# An antibody Fv against a fungal copper chaperone

The target was the cytochrome c oxidase copper chaperone from Agaricomycetes, one of a family of small proteins that supply copper for the assembly of that enzyme.

Target sequence: MFASISSWWGGSTPAAPEKPYDPTDPKQNPLNPKGLKPCCACPETKSARDDCFLKANPGEADEKCKELVQKHIACMRGYGFKI

Starting Fv: VH: QVQLVQSGAEVKKPGASVKVSCKAFGYSSILVSIHWVRQAPGQGLEWVGWIDMTFPDLRYAQKFQGRVTMTRDTSISTAYMELSRLRSDDTAVYYCARDNSYSKGIILEYWGQGTMVTVSS VL: DIQMTQSPSSVSASVGDRVTIACQASQSIGSYLNWYQQRPGKAPQLLIYKTSNLYSGVPSRFSGSGSGTDFTLTINSLQPEDFATYYCQQGYTSTATFGGGTKLEIK

Predicted structure:
């Protein structure tokens, strides 16, 4: 059954079409049932990350902000964004 | 440290195309947008557009619609801007800049060194 | 699109002077106004974000104020390194619009 659907992709065509994952479509992504856009899914961790970069000295931002970057990435992954 | 490094200067003839690269270094090179801003000699800053470095989203300034193409290669953290059908008034320094995007608002925190594009007839 | 008007286009001043630069938006942009400094031959650098917040490493002699459509950059007690061109930029929409710039020159 699944194999039957897959065969229409590669039959006589030179390359299968790209089928991009849409993390904002609840049918494709049940971890994001409201269909939140990337800008809006994790506002608290996003704000914390962004504020850290703006306030940190430019040479120190990578080290000072790295835990906040990871927390924001983790929150985004919890919504099914593949990052 | 966050750093944007651009490709070298280009000299082009009218009618040609140019493709400028912007490679991002540093920890936080994902979940950001790269903007392109140009500056003709002795002139002010002119926004060209942005591309999201994570998701398939972008915007072009209306002046450049149909002539500009922005792409990216996430595996090497690099953004590209291609400008086609060049004319002499496209002569400018082209900057890339990283948007430290809040939920609302564009802030261009980090800038590349600029790429001089000269279009000479 | 939102138009940004800077004034003056140039200003001549001496070390130690106080300088103000105005930026006006064609419609309200709330507090989403940033300032950049550009020294000759260099890329622009973020100076002030969201009207009045000094970017990291920016001296306290720089300040920003305003709201809505009218914004001001103030430099108290000019230093030699402050002679540069200054740009405002609205960040309110999904596009970025710059003012025309203000060139600050030695008198």
């Amino acid at each position: 059954m699944f194999a039957s659907i897959s065969s229409w992709w590669g039959g006589s065509t030179p390359a299968a079409p790209e089928k991009p994952y849409d993390p904002t479509d609840p049918k494709q992504n049940p971890l994001n049932p409201k269909g939140l856009k990337p800008c809006c899914a994790c506002p608290e961790t996003k704000s914390a990350r962004d504020d850290c970069f703006l306030k940190a000295n430019p040479g120190e931002a990578d080290e000072k902000c790295k835990e906040l970057v990871q927390k924001h990435i983790a929150c985004m992954r919890g919504y099914g964004f593949k990052i | 440290q966050v750093q944007l490094v651009q490709s070298g200067a280009e000299v082009k003839k009218p009618g040609a195309s140019v493709k400028v690269s912007c490679k991002a270094f540093g920890y936080s090179s994902i979940l950001v947008s790269i903007h392109w801003v140009r500056q003709a000699p002795g002139q002010g800053l002119e926004w060209v557009g942005w591309i999201d470095m994570t998701f398939p989203d972008l915007r072009y300034a209306q002046k450049f619609q149909g002539r500009v193409t922005m792409t990216r290669d996430t595996s090497i953290s690099t953004a590209y801007m291609e400008l086609s059908r060049l004319r002499s008034d496209d002569t400018a320094v082209y900057y890339c800049a990283r948007d430290n995007s809040y939920s609302k608002g564009i802030i261009l925190e980090y800038w590349g060194q600029g790429t001089m594009v000269t279009v000479s007839s | 699109d939102i138009q940004m008007t800077q004034s003056p286009s140039s200003v001549s001043a001496s070390v130690g002077d106080r300088v103000t630069i105005a930026c006006q938006a064609s419609q309200s942009i709330g507090s989403y106004l940033n300032w950049y400094q550009q020294r000759p031959g260099k890329a622009p650098q973020l100076l002030i974000y969201k009207t009045s917040n000094l970017y990291s490493g920016v001296p306290s002699r720089f300040s920003g104020s305003g709201s809505g459509t009218d914004f001001t950059l103030t430099i108290n007690s000019l230093q030699p390194e402050d002679f540069a061109t200054y740009y405002c930029q609205q960040g309110y929409t999904s596009t970025a619009t710059f003012g025309g710039g203000t060139k600050l020159e030695i008198k």

With residues numbered sequentially along each chain, rather than by an antibody scheme, the site on the target comprised a helical stretch bearing K46, R49, D50, F53 and L54, another bearing D62, V69, H72, I73 and M76, and loop residues including P38, C39, N57, F81 and I83. Binding was never measured; all structures and outcomes here were computed.

In the starting model, heavy-chain CDR-H1 lay against both stretches, and heavy-chain F55 met a nonpolar cluster around target M76. Heavy-chain CDR-H3 and the light chain converged on target L54. A script chose the mutations, and each candidate was built from and compared with the incumbent, the best design up to that point.

## The heavy-chain loops and light-chain framework

The first candidate, heavy-chain I30L with S101D, looked like a step backward in predicted binding. Heavy-chain I30 had rested on target I73, while heavy-chain S101 had grazed target K46 and D50. The mutant could not be placed reliably. Leucine may have fitted differently from the beta-branched isoleucine, or aspartate may have been repelled by target D50, but the effects could not be separated.

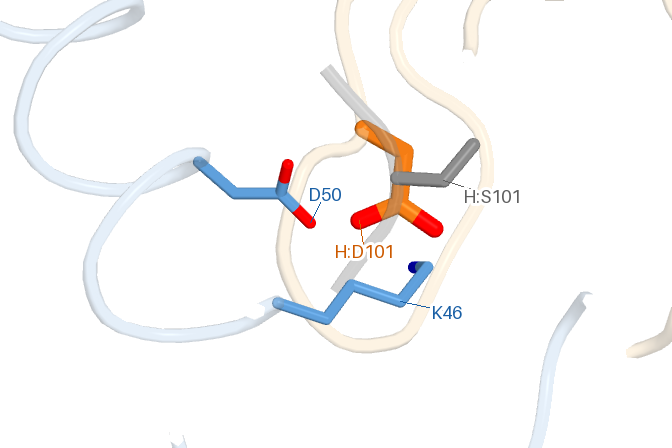
Heavy-chain S101D beside target K46 and D50, with the old side chain gray, the new one orange and target residues blue. Only one of the repeated predictions is pictured each time, with dashes for its possible hydrogen bonds; a bond that most other predictions lack is treated as absent in the text.

Once heavy-chain Y27T and light-chain Y49R were in the sequence, predicted affinity was far lower. In CDR-H1, heavy-chain Y27 had lain against target D62, K66 and V69, with a hydrogen bond to Q70 and a backbone hydrogen bond to D62. Light-chain Y49, a framework residue, had covered target L54. No dependable arrangement emerged, plausibly because neither a short threonine nor a charged arginine could replace a broad aromatic face.

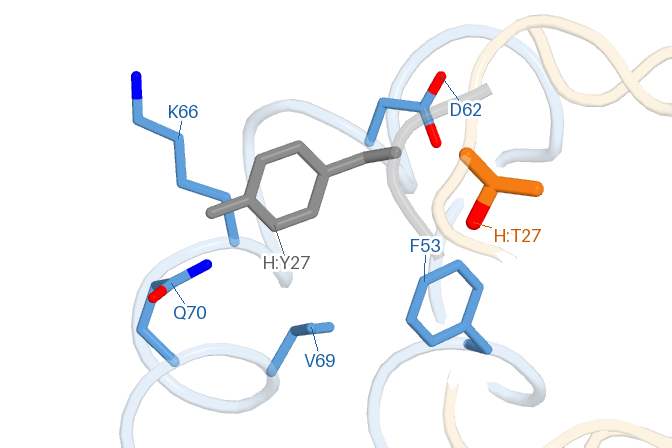
Heavy-chain Y27T, overlaid on the incumbent's pose, with target D62, K66, V69 and Q70.

The binder with heavy-chain S28Q and F55L was predicted to underperform the incumbent. Heavy-chain S28 had touched target F53, and heavy-chain F55, in CDR-H2, had nestled among target P38, M76, F81 and I83. The new binding geometry was uncertain. Leucine perhaps spanned that cluster less fully than phenylalanine, although the longer glutamine could also have been responsible.

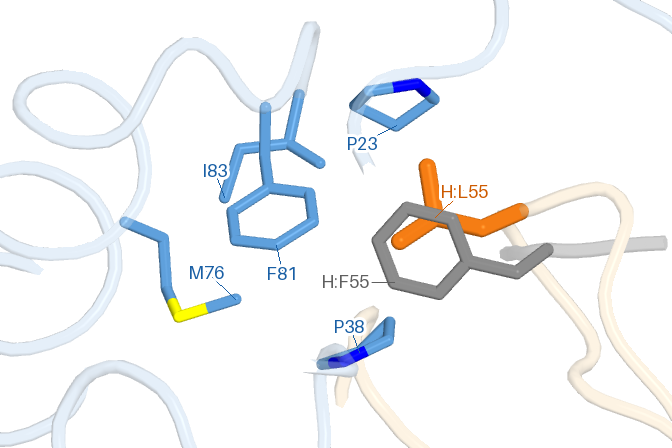
Heavy-chain F55L among target P38, M76, F81 and I83.

For heavy-chain S101E with light-chain Y49L, the takeaway was that modelled binding deteriorated sharply. The serine's light contact with target K46 and D50 and the tyrosine's packing on target L54 gave way to a complex too uncertain to interpret. Glutamate may have crowded a spot suited to a small side chain, and leucine, though hydrophobic, may have lacked the ring's reach.

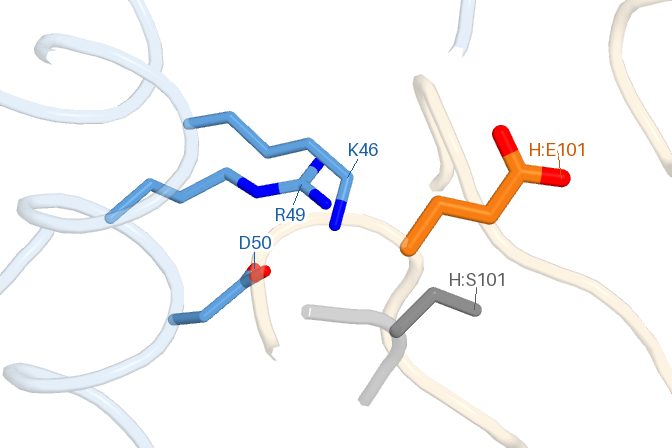
Heavy-chain S101E, superimposed on the incumbent's pose, near target K46, R49 and D50.

The variant carrying heavy-chain G26R and Y27N gave a predicted loss of affinity. Where glycine had only brushed target D62, arginine packed against it and formed a salt bridge. Asparagine, however, kept none of the tyrosine's contacts with target D62, K66, V69 and Q70. The new charge pair apparently did not make up for losing the ring, the glycine's flexibility, or both.

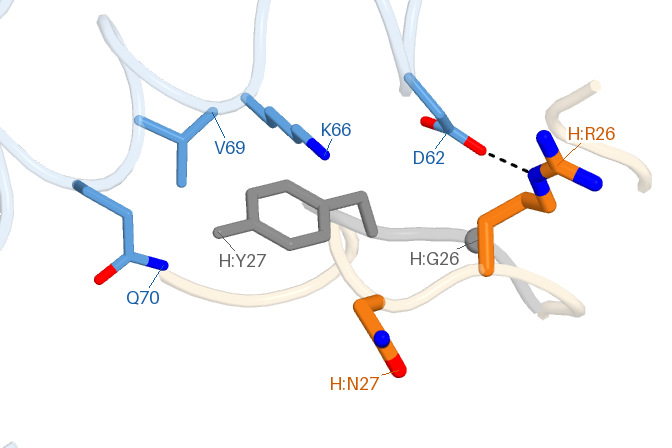
Heavy-chain G26R and Y27N with target D62, K66, V69 and Q70.

## CDR-H3 and the target surface from C39 to L54

The heavy-chain G26N and S103K mutant looked like a long step backward in the predictions. The original residues had made only glancing contacts, glycine with target D62 and serine with target C39, and the mutant had no convincing placement. Such slight contacts did not explain the loss, though lysine may have been unwelcome near target K46. The starting design remained the incumbent.

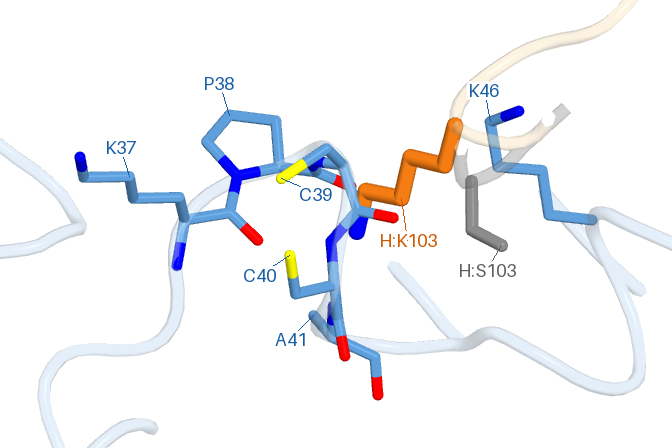
Heavy-chain S103K, laid onto the incumbent's pose, near target K37, C39 and K46.

With heavy-chain N100V and K104P in the sequence, predicted affinity was higher. Heavy-chain N100 had skimmed target D50 and F53; valine packed against both, reached target L54 and made a backbone hydrogen bond to target R49. Nearby, heavy-chain S101 gained a hydrogen bond to target D50 and heavy-chain Y102 settled against target K46, although heavy-chain Y27 let go of target D62 and K66.

A compact nonpolar side chain plausibly suited target F53 and L54 better than an amide. Neither lysine nor proline at heavy-chain position 104 held a lasting contact in this comparison, but proline might have helped by stiffening the loop. Both mutations were carried forward in the new incumbent.

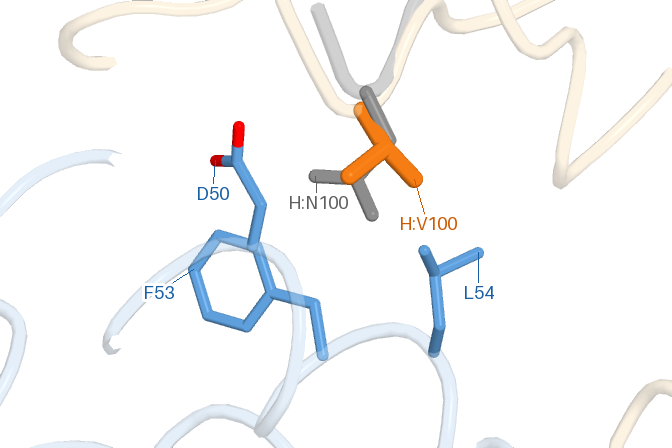
Heavy-chain N100V beside target D50, F53 and L54.

The binder with heavy-chain Y102W and S103L fell far short of this incumbent in computed affinity. Tyrosine had packed against target C39 and K46; tryptophan kept the former contact but met K46 through a backbone hydrogen bond instead. Leucine, like serine before it, hardly engaged the target, and heavy-chain Y27 regained packing on target D62. Extra bulk may have strained the loop, but these modest shifts left the size of the loss unexplained.

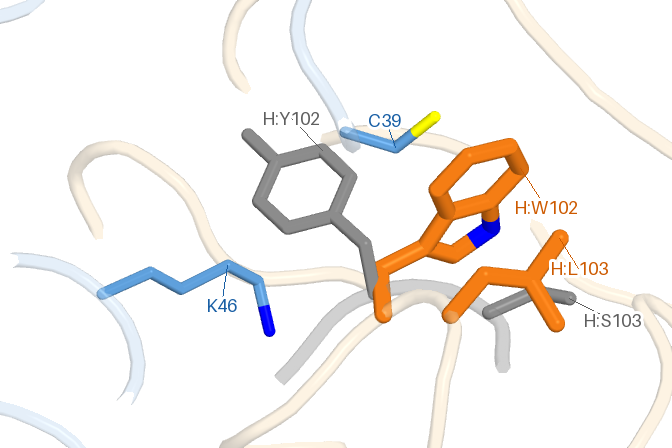
Heavy-chain Y102W and S103L with target C39 and K46.

## CDR-H1 and CDR-H3 across the target helices

For heavy-chain L31F with G105D, the upshot was that predicted binding improved greatly. In the incumbent, heavy-chain L31 had packed only on target I83. Phenylalanine retained that contact and the backbone hydrogen bond to target R49, while extending to target V69, H72 and I73. Heavy-chain I30 gained packing on target I73 and its own backbone hydrogen bond to R49. A possible cost was that heavy-chain R98 now lay near the likewise positive target R49.

Heavy-chain position 105 had no persistent contact before or after. The ring's fuller coverage of a largely nonpolar surface was therefore the likelier explanation, though an indirect effect of aspartate remained possible. This candidate became the incumbent, with both mutations retained.

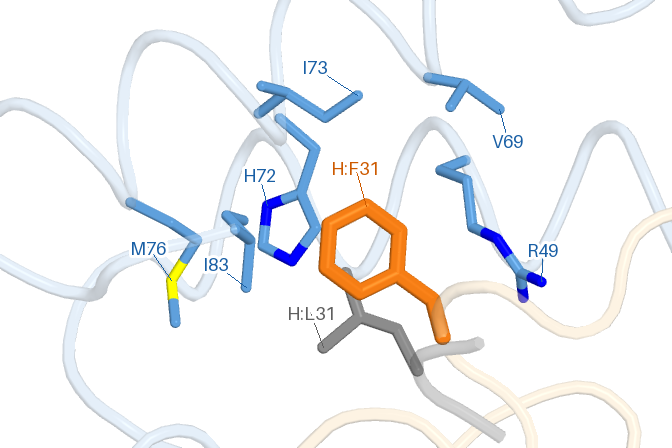
Heavy-chain L31F among target R49, V69, H72, I73 and I83.

The variant with heavy-chain R98Y and I107L gave a large predicted loss of affinity. It removed the positive charge near target R49 and altered the branching of the side chain resting on target L54, and no trustworthy pose resulted. The arginine may have supported the base of CDR-H3, or the isoleucine's shape may have mattered. Removing an apparent repulsion was not sufficient in this pairing.

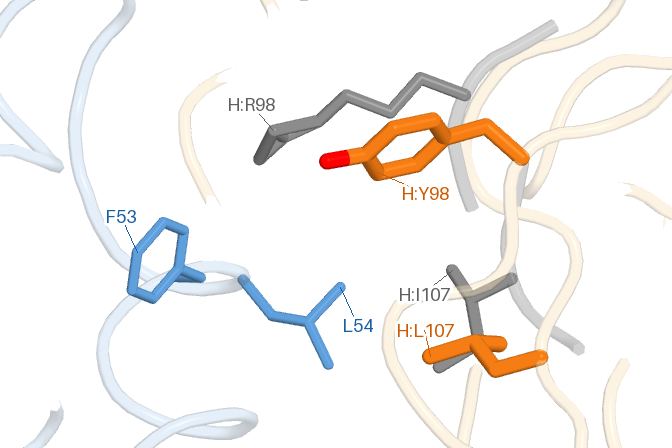
Heavy-chain R98Y and I107L with target F53 and L54.

The heavy-chain F31L and V100N mutant, which restored two starting residues, looked like a major setback for predicted binding. Both positions kept their backbone hydrogen bonds to target R49. Leucine touched target I73, M76 and I83 but missed V69 and H72, while asparagine gave up the packing on target F53 and L54. Heavy-chain Y27 and S28 recovered some early contacts, whereas heavy-chain I30 and Y102 lost hydrogen bonds to target R49 and P38, respectively. Since heavy-chain P104 and D105 were still present, those two evidently could not sustain the earlier gains alone.

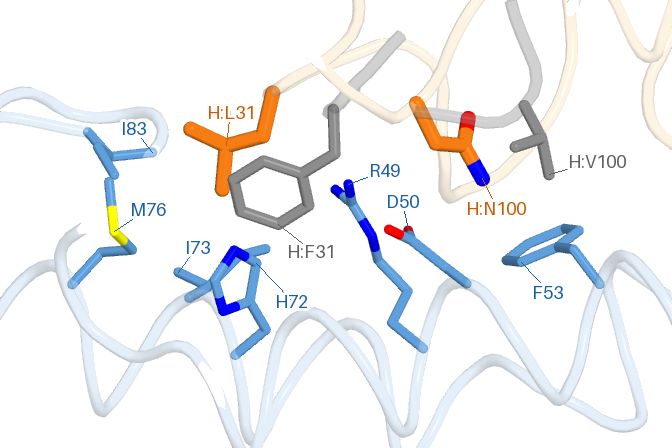
Heavy-chain F31L and V100N with target R49, F53, H72, I73, M76 and I83.

Once heavy-chain L58T and E109Q were introduced, expected affinity was about the same. Heavy-chain position 58 had no stable contact with either side chain. Glutamate had grazed target F53 and L54, and glutamine formed a hydrogen bond to the F53 backbone. Meanwhile, heavy-chain F31 exchanged its hydrogen bond to target R49 for packing, and heavy-chain P104 lost a contact it had by then acquired with target C39. The small changes may have cancelled, and the incumbent stayed.

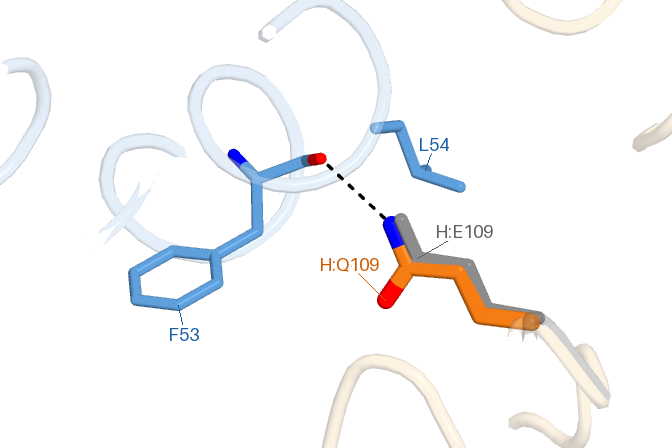
Heavy-chain E109Q beside target F53 and L54.

The binder with heavy-chain S28N and I30G was predicted to trail the incumbent by a wide margin. Heavy-chain S28 had made a backbone hydrogen bond to target D62, and heavy-chain I30 one to target R49 while packing on I73. The mutant's position was unresolved. Glycine removed a nonpolar side chain and probably loosened CDR-H1, though asparagine may also have disturbed the loop.

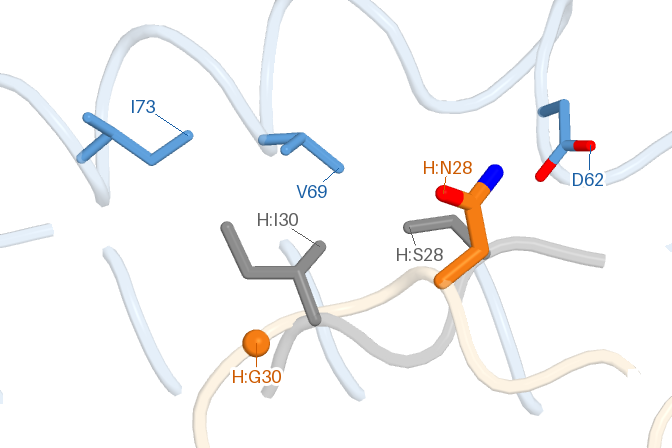
Heavy-chain S28N and I30G with target D62, V69 and I73.

For heavy-chain F31L with light-chain T95V, the finding was that computed binding weakened greatly. Leucine kept the contacts with target R49 and I83 but lost V69, H72 and I73. Heavy-chain S28 and I30 also lost their holds, despite new contacts elsewhere from heavy-chain S101 to target K46 and heavy-chain E109 to target L54. Light-chain position 95 did not engage the target in either form, so this was the strongest indication that heavy-chain F31 helped seat the whole of CDR-H1.

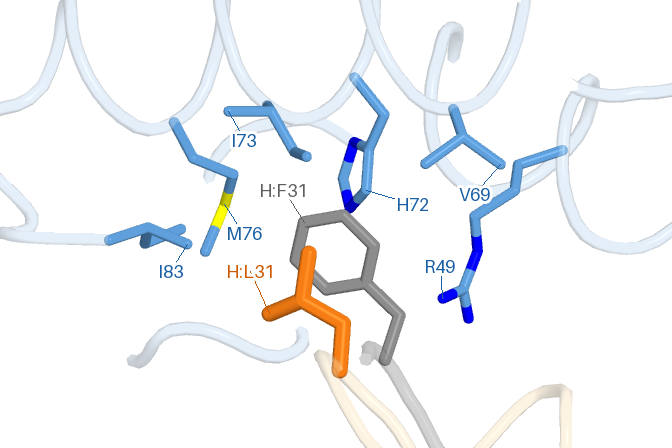
Heavy-chain F31L among target R49, V69, H72, I73 and I83.

## The light-chain framework and the charged edges of the site

The variant combining heavy-chain G26D and light-chain Y49G gave a steep predicted loss of affinity. It stripped away the ring that had covered target L54 and put an acid where glycine had brushed the acidic target D62. Lost packing and charge repulsion were both plausible, but there was no reliable model of the complex. Since candidates with arginine and asparagine at heavy-chain position 26 had also lost ground, glycine's backbone freedom may have mattered as well.

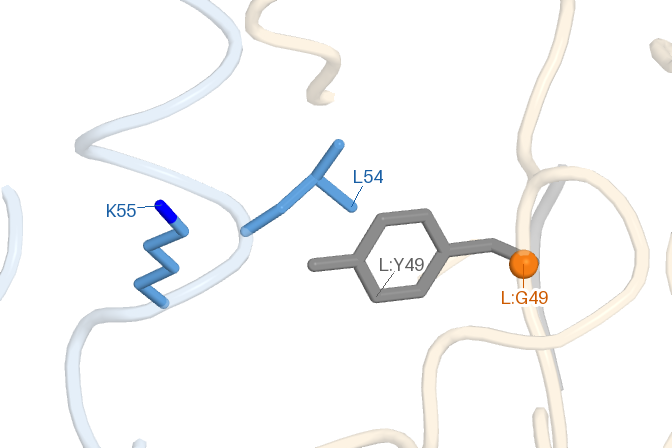
Light-chain Y49G, overlaid on the incumbent's pose, beside target L54 and K55.

The mutant with heavy-chain S101K and light-chain Y49H looked like a large step backward in modelled binding. Heavy-chain S101 had hydrogen-bonded to target K46 and D50, and light-chain Y49 had lain on target L54; neither replacement could be located with confidence. Candidates with either charge at heavy-chain position 101 had now fared poorly, suggesting a need for a small neutral group, although each had carried a second mutation.

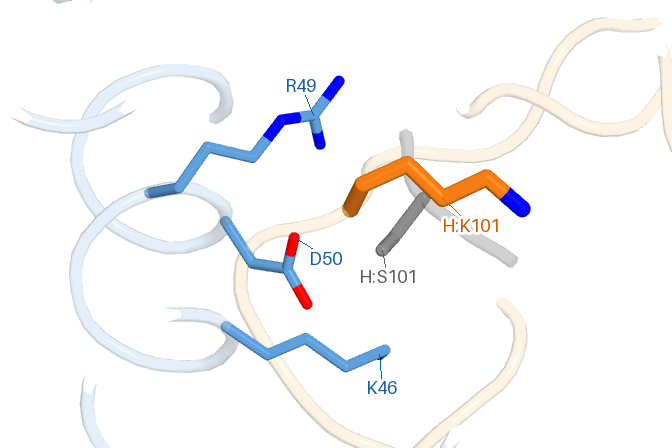
Heavy-chain S101K, superimposed on the incumbent's pose, near target K46, R49 and D50.

## The interface as a whole

The best design carried heavy-chain L31F, N100V, K104P and G105D with an unchanged light chain. It was predicted to bind far better than the starting Fv, and its interface was modelled with confidence.

Final Fv: VH: QVQLVQSGAEVKKPGASVKVSCKAFGYSSIFVSIHWVRQAPGQGLEWVGWIDMTFPDLRYAQKFQGRVTMTRDTSISTAYMELSRLRSDDTAVYYCARDVSYSPDIILEYWGQGTMVTVSS VL: DIQMTQSPSSVSASVGDRVTIACQASQSIGSYLNWYQQRPGKAPQLLIYKTSNLYSGVPSRFSGSGSGTDFTLTINSLQPEDFATYYCQQGYTSTATFGGGTKLEIK

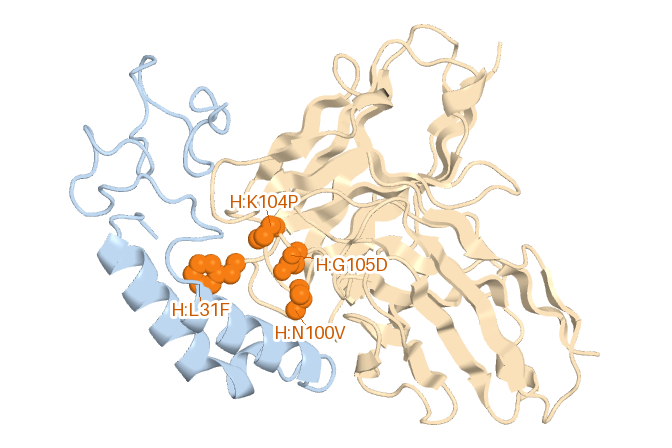
The final complex, with the target pale blue, the binder pale orange and side chains that differ from the start as orange spheres.

The predictions favored well-fitted nonpolar side chains on the target's hydrophobic patches. The best-supported choices were phenylalanine at heavy-chain position 31, against target V69, H72, I73 and I83, and a compact valine at heavy-chain position 100, against target F53 and L54. Around them, heavy-chain I30 covered target I73, aromatic heavy-chain F55 met the cluster at target M76, and heavy-chain I107 and light-chain Y49 shared target L54. Polar recognition came from backbone hydrogen bonds to target R49 and D62, the small hydroxyl of heavy-chain S101 at target K46 and D50, and heavy-chain Y102 reaching target P38, K46 and H72.

The predictions disfavored candidates that replaced the contacting aromatic residues or heavy-chain G26, charged heavy-chain position 101, or enlarged heavy-chain positions 102 and 103, with the caution that mutations always came in pairs. An added salt bridge or hydrogen bond did not guarantee a predicted gain. The favored designs extended nonpolar packing while keeping CDR-H1 and CDR-H3 seated against the target helices.